The target was a bacterial acetolactate synthase small subunit: MKMKKHSISLRVANKPGVLIRISLVFARRGYNIDSLVVSESNDRNFSSMNITATGDPETLHLMLNQLNRLVDVVHAKEHNNENALQRELALVKVKCEDVQRTDVLQIADVFKARNMDISDHTITFQVTGSSSKLDAFQELLKPYGIVELIRSGNLIMARGSESTT

The starting design was a 66-residue minibinder: SSLSETEAAKKILERLENPGGSDFEEVEDDFFRLYVKVYKNPRSEEFRRLLRKLEKAFRRFLRRRD

In silico complex, binder last:
């Protein structure tokens, strides 16, 4: 069984209980939701939902069909980096004693991370980009001590004139 | 091995210096994957020079795309 990460965009009705029903589809198919981003669309009756989830690619088509049959789901569609832009933001709080400060700042400069907050013992960075970039940033900062990490999850938008959903 | 990493670095340097029609996001992702490997595994002065060369080329690449 080969598990892969999938990027899924949904246009959904703004009603109570919609998220629970969607999440159950993922759970029943053995998909683990890695991230979820929800925001109101230009039409306030609907929301855009962007989900990254890990699961068996052989069952993906069945799961998408099930999502599309939900009454509150207008459309659910998978995306990849070829047909869609995927961007993420992270806030990373790192231990930063005087001895380590230069090393941490040099790493942050390469990643174009912004310094959002400085204390006596920590620096909090904002970094944006692909999940790959953010993973790399975390990996390099890990030896210094990551006090706290928050990642937004991916925003997904179809490239070109195509509709995301 | 360090030879495999050196060859990968030369390839990334060429893409960074001559982006042409290359996908910016793909080049950036490939750079960061390589950068982590090189940064965590310094071995010689030549390798450390390669790291600095990669950083410089990447900064130029970002400026040209802005």

The site centred on a hydrophobic patch formed by the target's helical residues I107, V110, F111, A136 and L140, bordered by charged residues such as K112, E139 and R159. Binder helix 2 covered the patch with F31, F32, Y35, V36 and Y39, while helix 3 added E55, R59 and L62 alongside. Below, residues numbered up to 66 are the binder's, and higher numbers are the target's. All structures and binding effects came from computation, not measurement.

The first design carried E25->D and E26->R, and was predicted to boost binding. On helix 2, E25 had formed a salt bridge with target R159, and the shorter aspartate paired with both R159 and R87. R26 made no steady contact. An acid between two arginines plausibly helped, although neither change was tested alone. This became the running best.

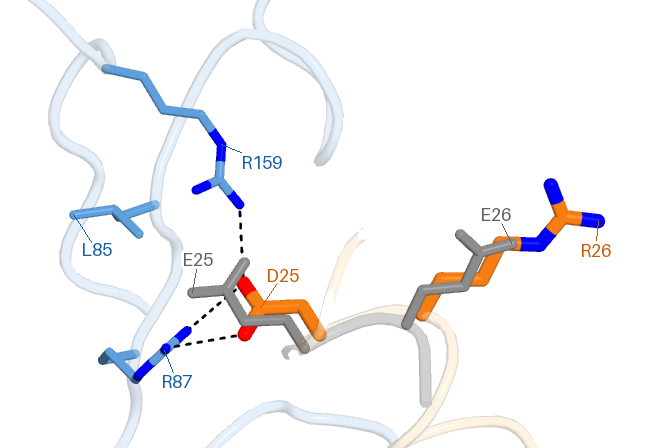
E25->D and E26->R near target L85, R87 and R159, with old side chains gray, new ones orange and target residues blue. Each close-up shows one of several predicted models, with close polar atoms joined by dashes; the description keeps to bonds found in a majority of the models.

D29->V with Y35->N was strongly disfavored by the calculation. D29 had hydrogen-bonded to target S130, and Y35 had lain against V110, F111 and L140. Valine's side chain cannot hydrogen-bond, and asparagine offers little hydrophobic surface, so either could explain why the binder could no longer be placed reliably.

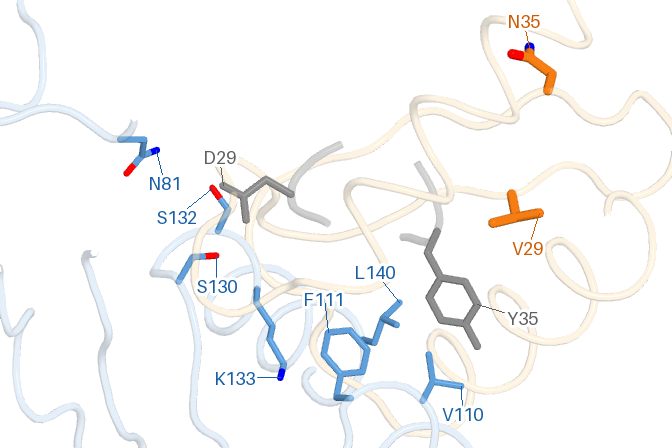
D29->V and Y35->N, laid onto the earlier pose, near target V110, F111, S130 and L140.

R33->P and Y39->F together were expected to reduce affinity. F39 kept the tyrosine's packing against target I107 and L140, and position 33 only grazed S132 before and after. Nearby contacts rearranged, and D25 lost target R87. Proline lacks a backbone NH and may have distorted helix 2.

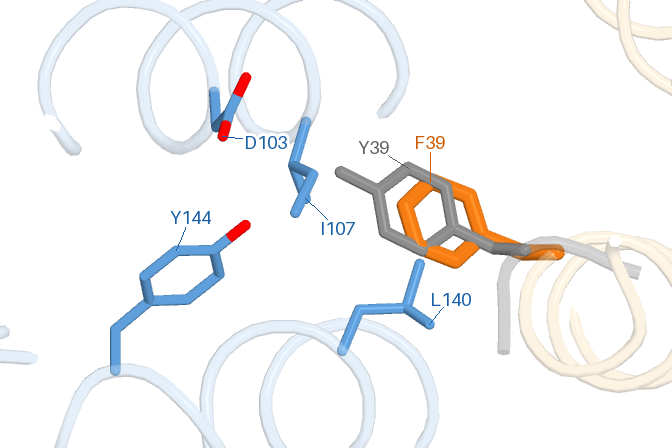
Y39->F beside target D103, I107, L140 and Y144.

The next design, D23->L with K40->R, was predicted to diminish binding. Loop residue 23 went from skimming the target to resting on E82 and R159. At the end of helix 2, R40 traded the lysine's salt bridge with target E139 for hydrogen bonds to Y144 and the L140 backbone. E55 also left target V110, and the gains apparently did not repay the losses.

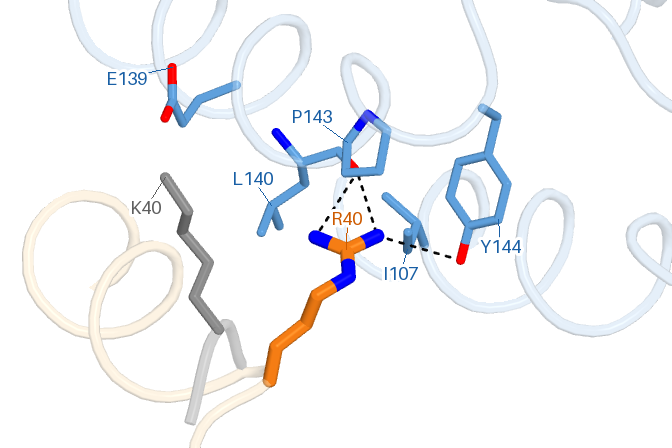
K40->R near target E139, L140, P143 and Y144.

Combining D29->Q, F58->M and R59->H was expected to reduce affinity sharply. No dependable bound structure emerged. On helix 3, F58 and R59 had only brushed target V110 and D109, which made the hydrogen bond from D29 to S130 the more obvious suspect, though F58 may have supported the binder's own fold.

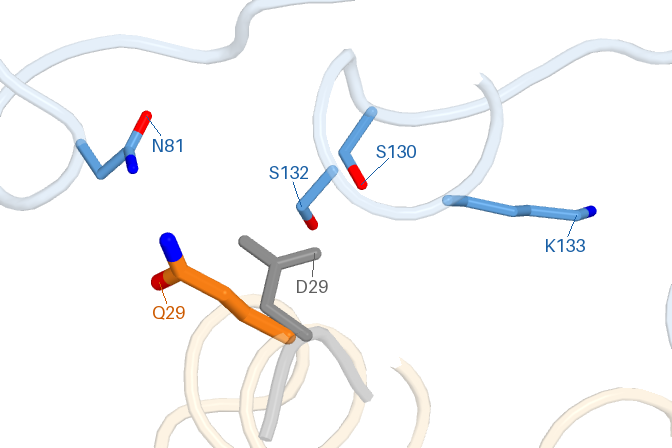
D29->Q near target S130, S132 and K133.

The calculation heavily disfavored D25->R, D29->A and F58->E. Position 25 now put a positive charge beside its former partner, target R87, and alanine gave up the bond to S130. The binder shifted, with E58 pairing with R87 while F31 and E55 came off V110. Charge repulsion probably contributed.

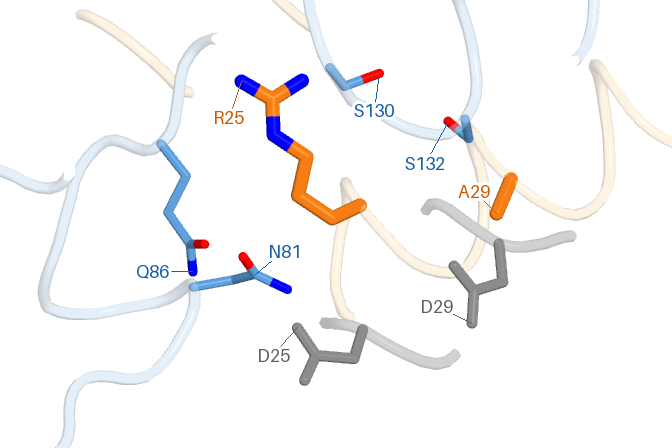
D25->R and D29->A, with the old binder laid onto the new pose, near target N81, Q86, S130 and S132.

G21->P with F32->Y left predicted binding about the same. Loop position 21 had no steady target contact in either form. Y32 kept the phenylalanine's packing on target F111 and K133, added V110, and hydrogen-bonded to the V110 backbone. Elsewhere, E28 gained target K133 and K40 switched from E139 to D103. The changes were not kept.

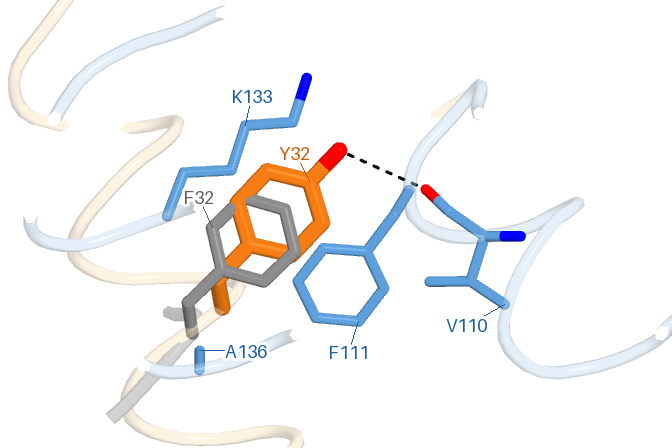
F32->Y among target V110, F111, K133 and A136.

R33->T and Y35->G were predicted to diminish binding greatly, and the complex could not be modelled with confidence. R33 had hardly reached target S132, whereas Y35 had covered part of the hydrophobic patch. Glycine removes that ring and tends to destabilize helices, making it the likelier cause.

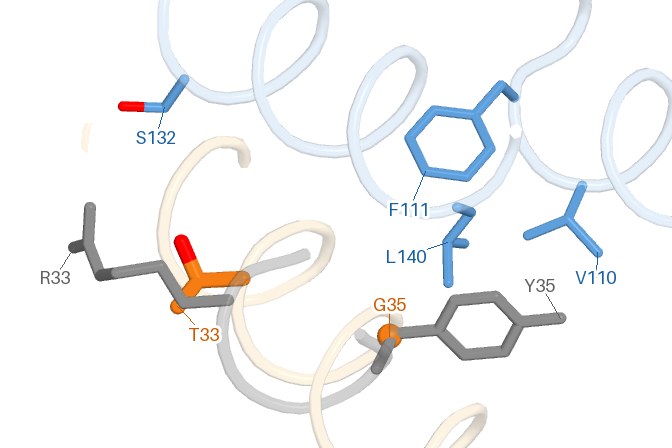
Y35->G and R33->T near target V110, F111, S132 and L140.

A design with D29->Q, V36->F and F58->I was strongly disfavored by the calculation and found no convincing placement. V36 had fitted against target A136, E139 and L140, where phenylalanine may have been too bulky. Its effect could not be separated from replacing D29, the partner of target S130, or the marginally contacting F58.

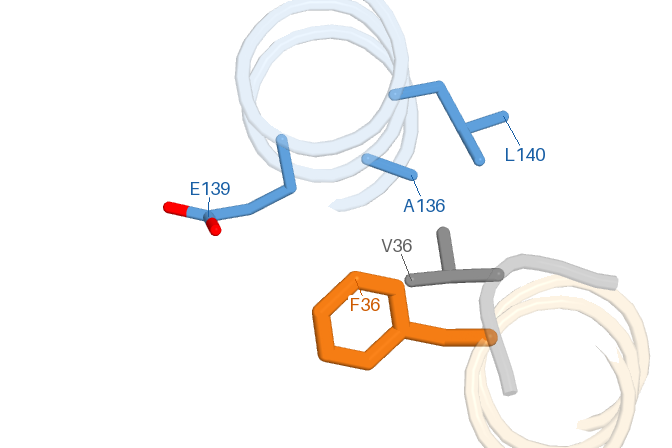
V36->F against target A136, E139 and L140.

F31->L, F32->Y and E55->M were expected to reduce affinity substantially. Y32 again bonded to the backbone of target V110, but L31 lost hold of that valine and M55 scarcely met it. L62 also left target K112. Since Y32 had been tolerated earlier, the thinner packing around V110 seemed the better explanation.

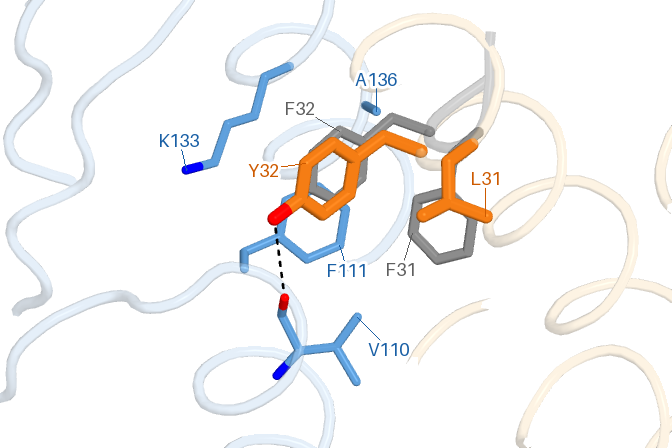
F32->Y and F31->L near target V110, F111 and K133.

I12->M with R59->N was predicted to boost binding. In the running best, R59 had only grazed target D109, whereas N59 hydrogen-bonded to K112. A neutral amide can accept a hydrogen bond from lysine, which arginine would repel. Position 12, on helix 1, made no steady target contact, but an effect through the fold remained possible. Both changes joined the running best.

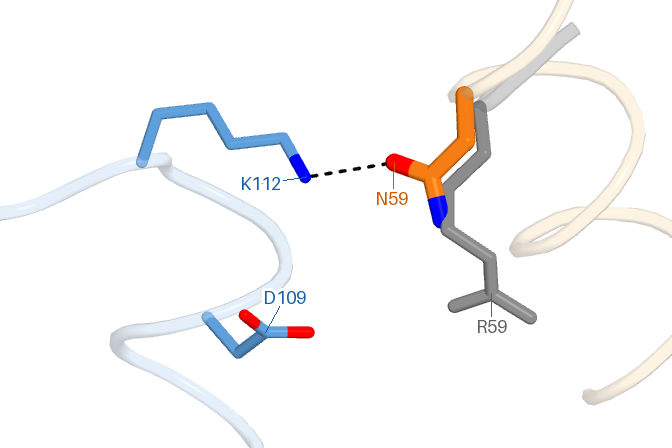
R59->N beside target D109 and K112.

R26->Q and N59->Y were expected to reduce affinity markedly. In the running best, R26 now formed a salt bridge with target E82, which glutamine lost. Y59 exchanged the hydrogen bond to K112 for one to D109 and leaned on V110 and K112. The lost polar pairings may have mattered more than the added surface.

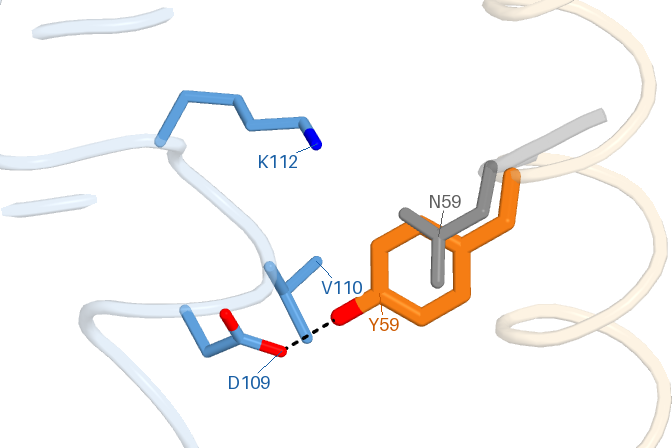
N59->Y near target D109, V110 and K112.

The calculation strongly disfavored F32->M with N59->W and gave no trustworthy bound arrangement. Flexible methionine replaced the ring that had rested on target F111 and K133, and bulky tryptophan replaced the amide bonded to K112. Either could have spoiled the fit.

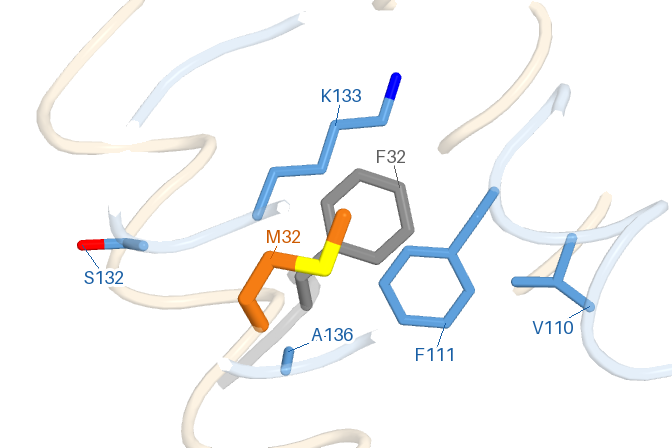
F32->M among target V110, F111, K133 and A136.

K40->E and F58->K were predicted to diminish binding severely. E40 lost the salt bridge with target E139 and kept only faint contact, as might be expected of two acids. K58 reached the V110 backbone with a hydrogen bond, but N59 and L62 both lost target K112, suggesting that helix 3 was disturbed too.

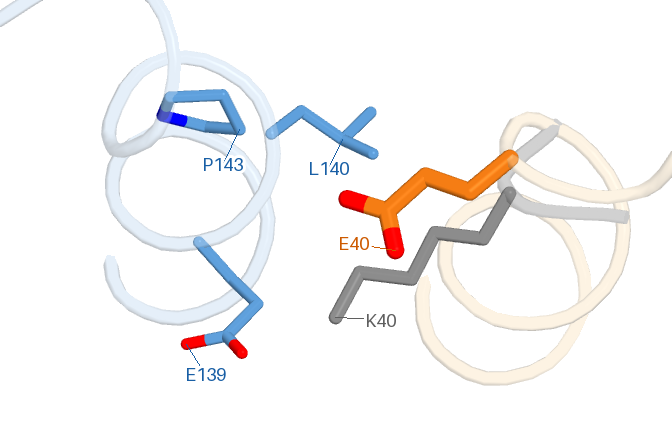
K40->E near target E139, L140 and P143.

Pairing F32->Y with K53->R made little difference to expected affinity. Y32 added its bond to the target's V110 backbone, and E28 paired with K133, while position 53 on helix 3 had no steady contact either way. The contacts did not explain the lack of gain, and the running best stood.

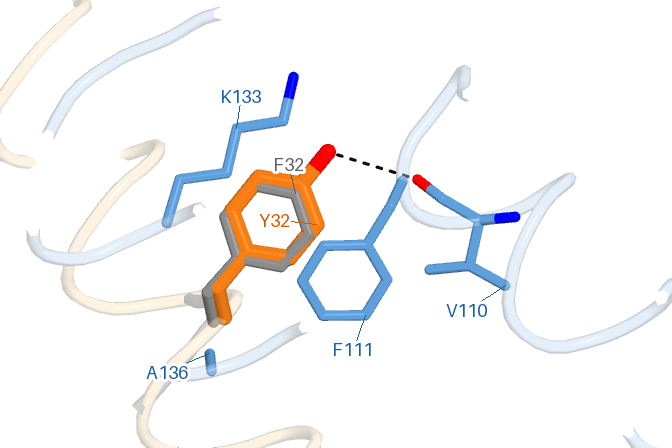
F32->Y beside target V110, F111, K133 and A136.

F32->Y with K40->Q was neither favored nor disfavored by the calculation. Y32 behaved as before, and Q40 stayed against target L140 without the salt bridge to E139. That bridge therefore seemed dispensable, unless the tyrosine offset its loss. Neither change was kept from this design.

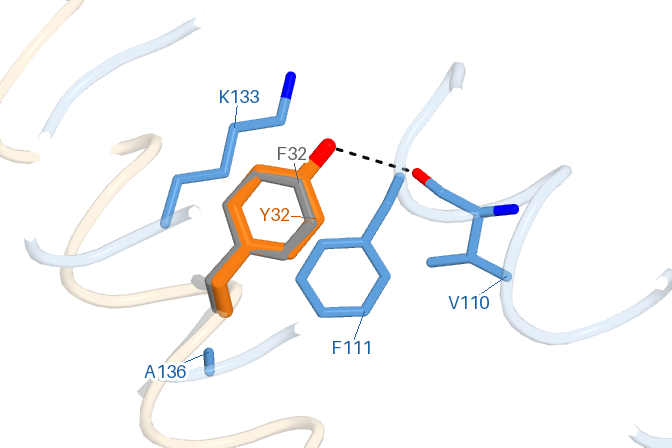
F32->Y with target V110, F111, K133 and A136 around it.

F32->Y, N41->G and L50->I together were expected to enhance affinity. Y32 again added packing and a backbone hydrogen bond at target V110, and E28 paired with K133, while Y35 lost F111. Neither loop position 41 nor position 50 on helix 3 held a steady target contact before or after. Because Y32 had brought no clear gain in other company, these two may have helped by adjusting the binder's shape, though no design isolated them. All three changes were kept.

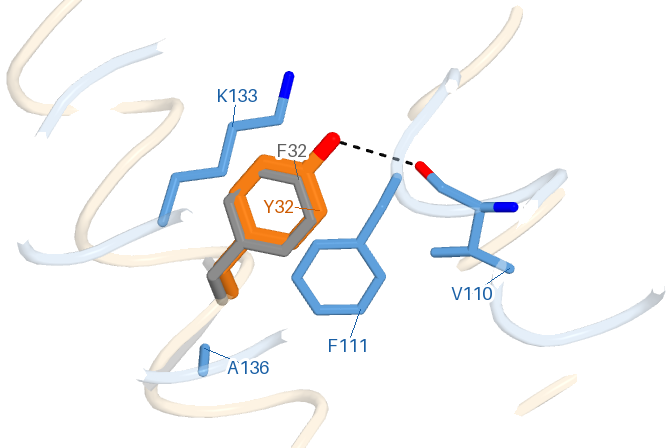
F32->Y facing target V110, F111, K133 and A136.

This last design was the best overall and was predicted to bind far better than the start. It carried I12->M, E25->D, E26->R, F32->Y, N41->G, L50->I and R59->N, and its interface was modelled with confidence.

Its sequence was: SSLSETEAAKKMLERLENPGGSDFDRVEDDFYRLYVKVYKGPRSEEFRRILRKLEKAFNRFLRRRD

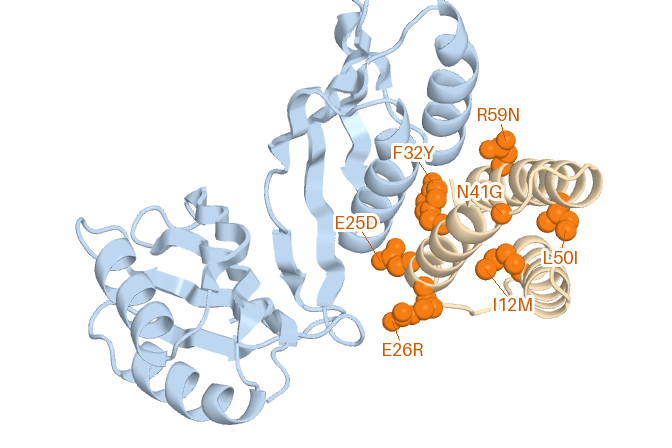
The final complex, with the target pale blue, the binder pale orange and side chains that differ from the start as orange spheres.

Against this target, the predictions favored a helix with a largely aromatic face: F31 on target V110, phenylalanine or tyrosine at 32 against F111 and K133, Y35 across V110 and L140, compact V36 by A136, and Y39 on I107 and L140. Around that core, they favored polar partners matched to the rim: aspartate at 25 between target R87 and R159, D29 at S130, and a small amide at 59 for K112, with L62 packed alongside. Position 40 accommodated lysine or, together with Y32, glutamine.

The features to avoid were less certain, because every design combined changes. The calculation disfavored designs that removed the rings at 31, 32, 35 or 58, replaced D29, put proline within helix 2, or placed large aromatics at 36 or 59. It also disfavored those with arginine at 40, and those that set like charges together, whether arginine at 25 near target R87 or glutamate at 40 near target E139.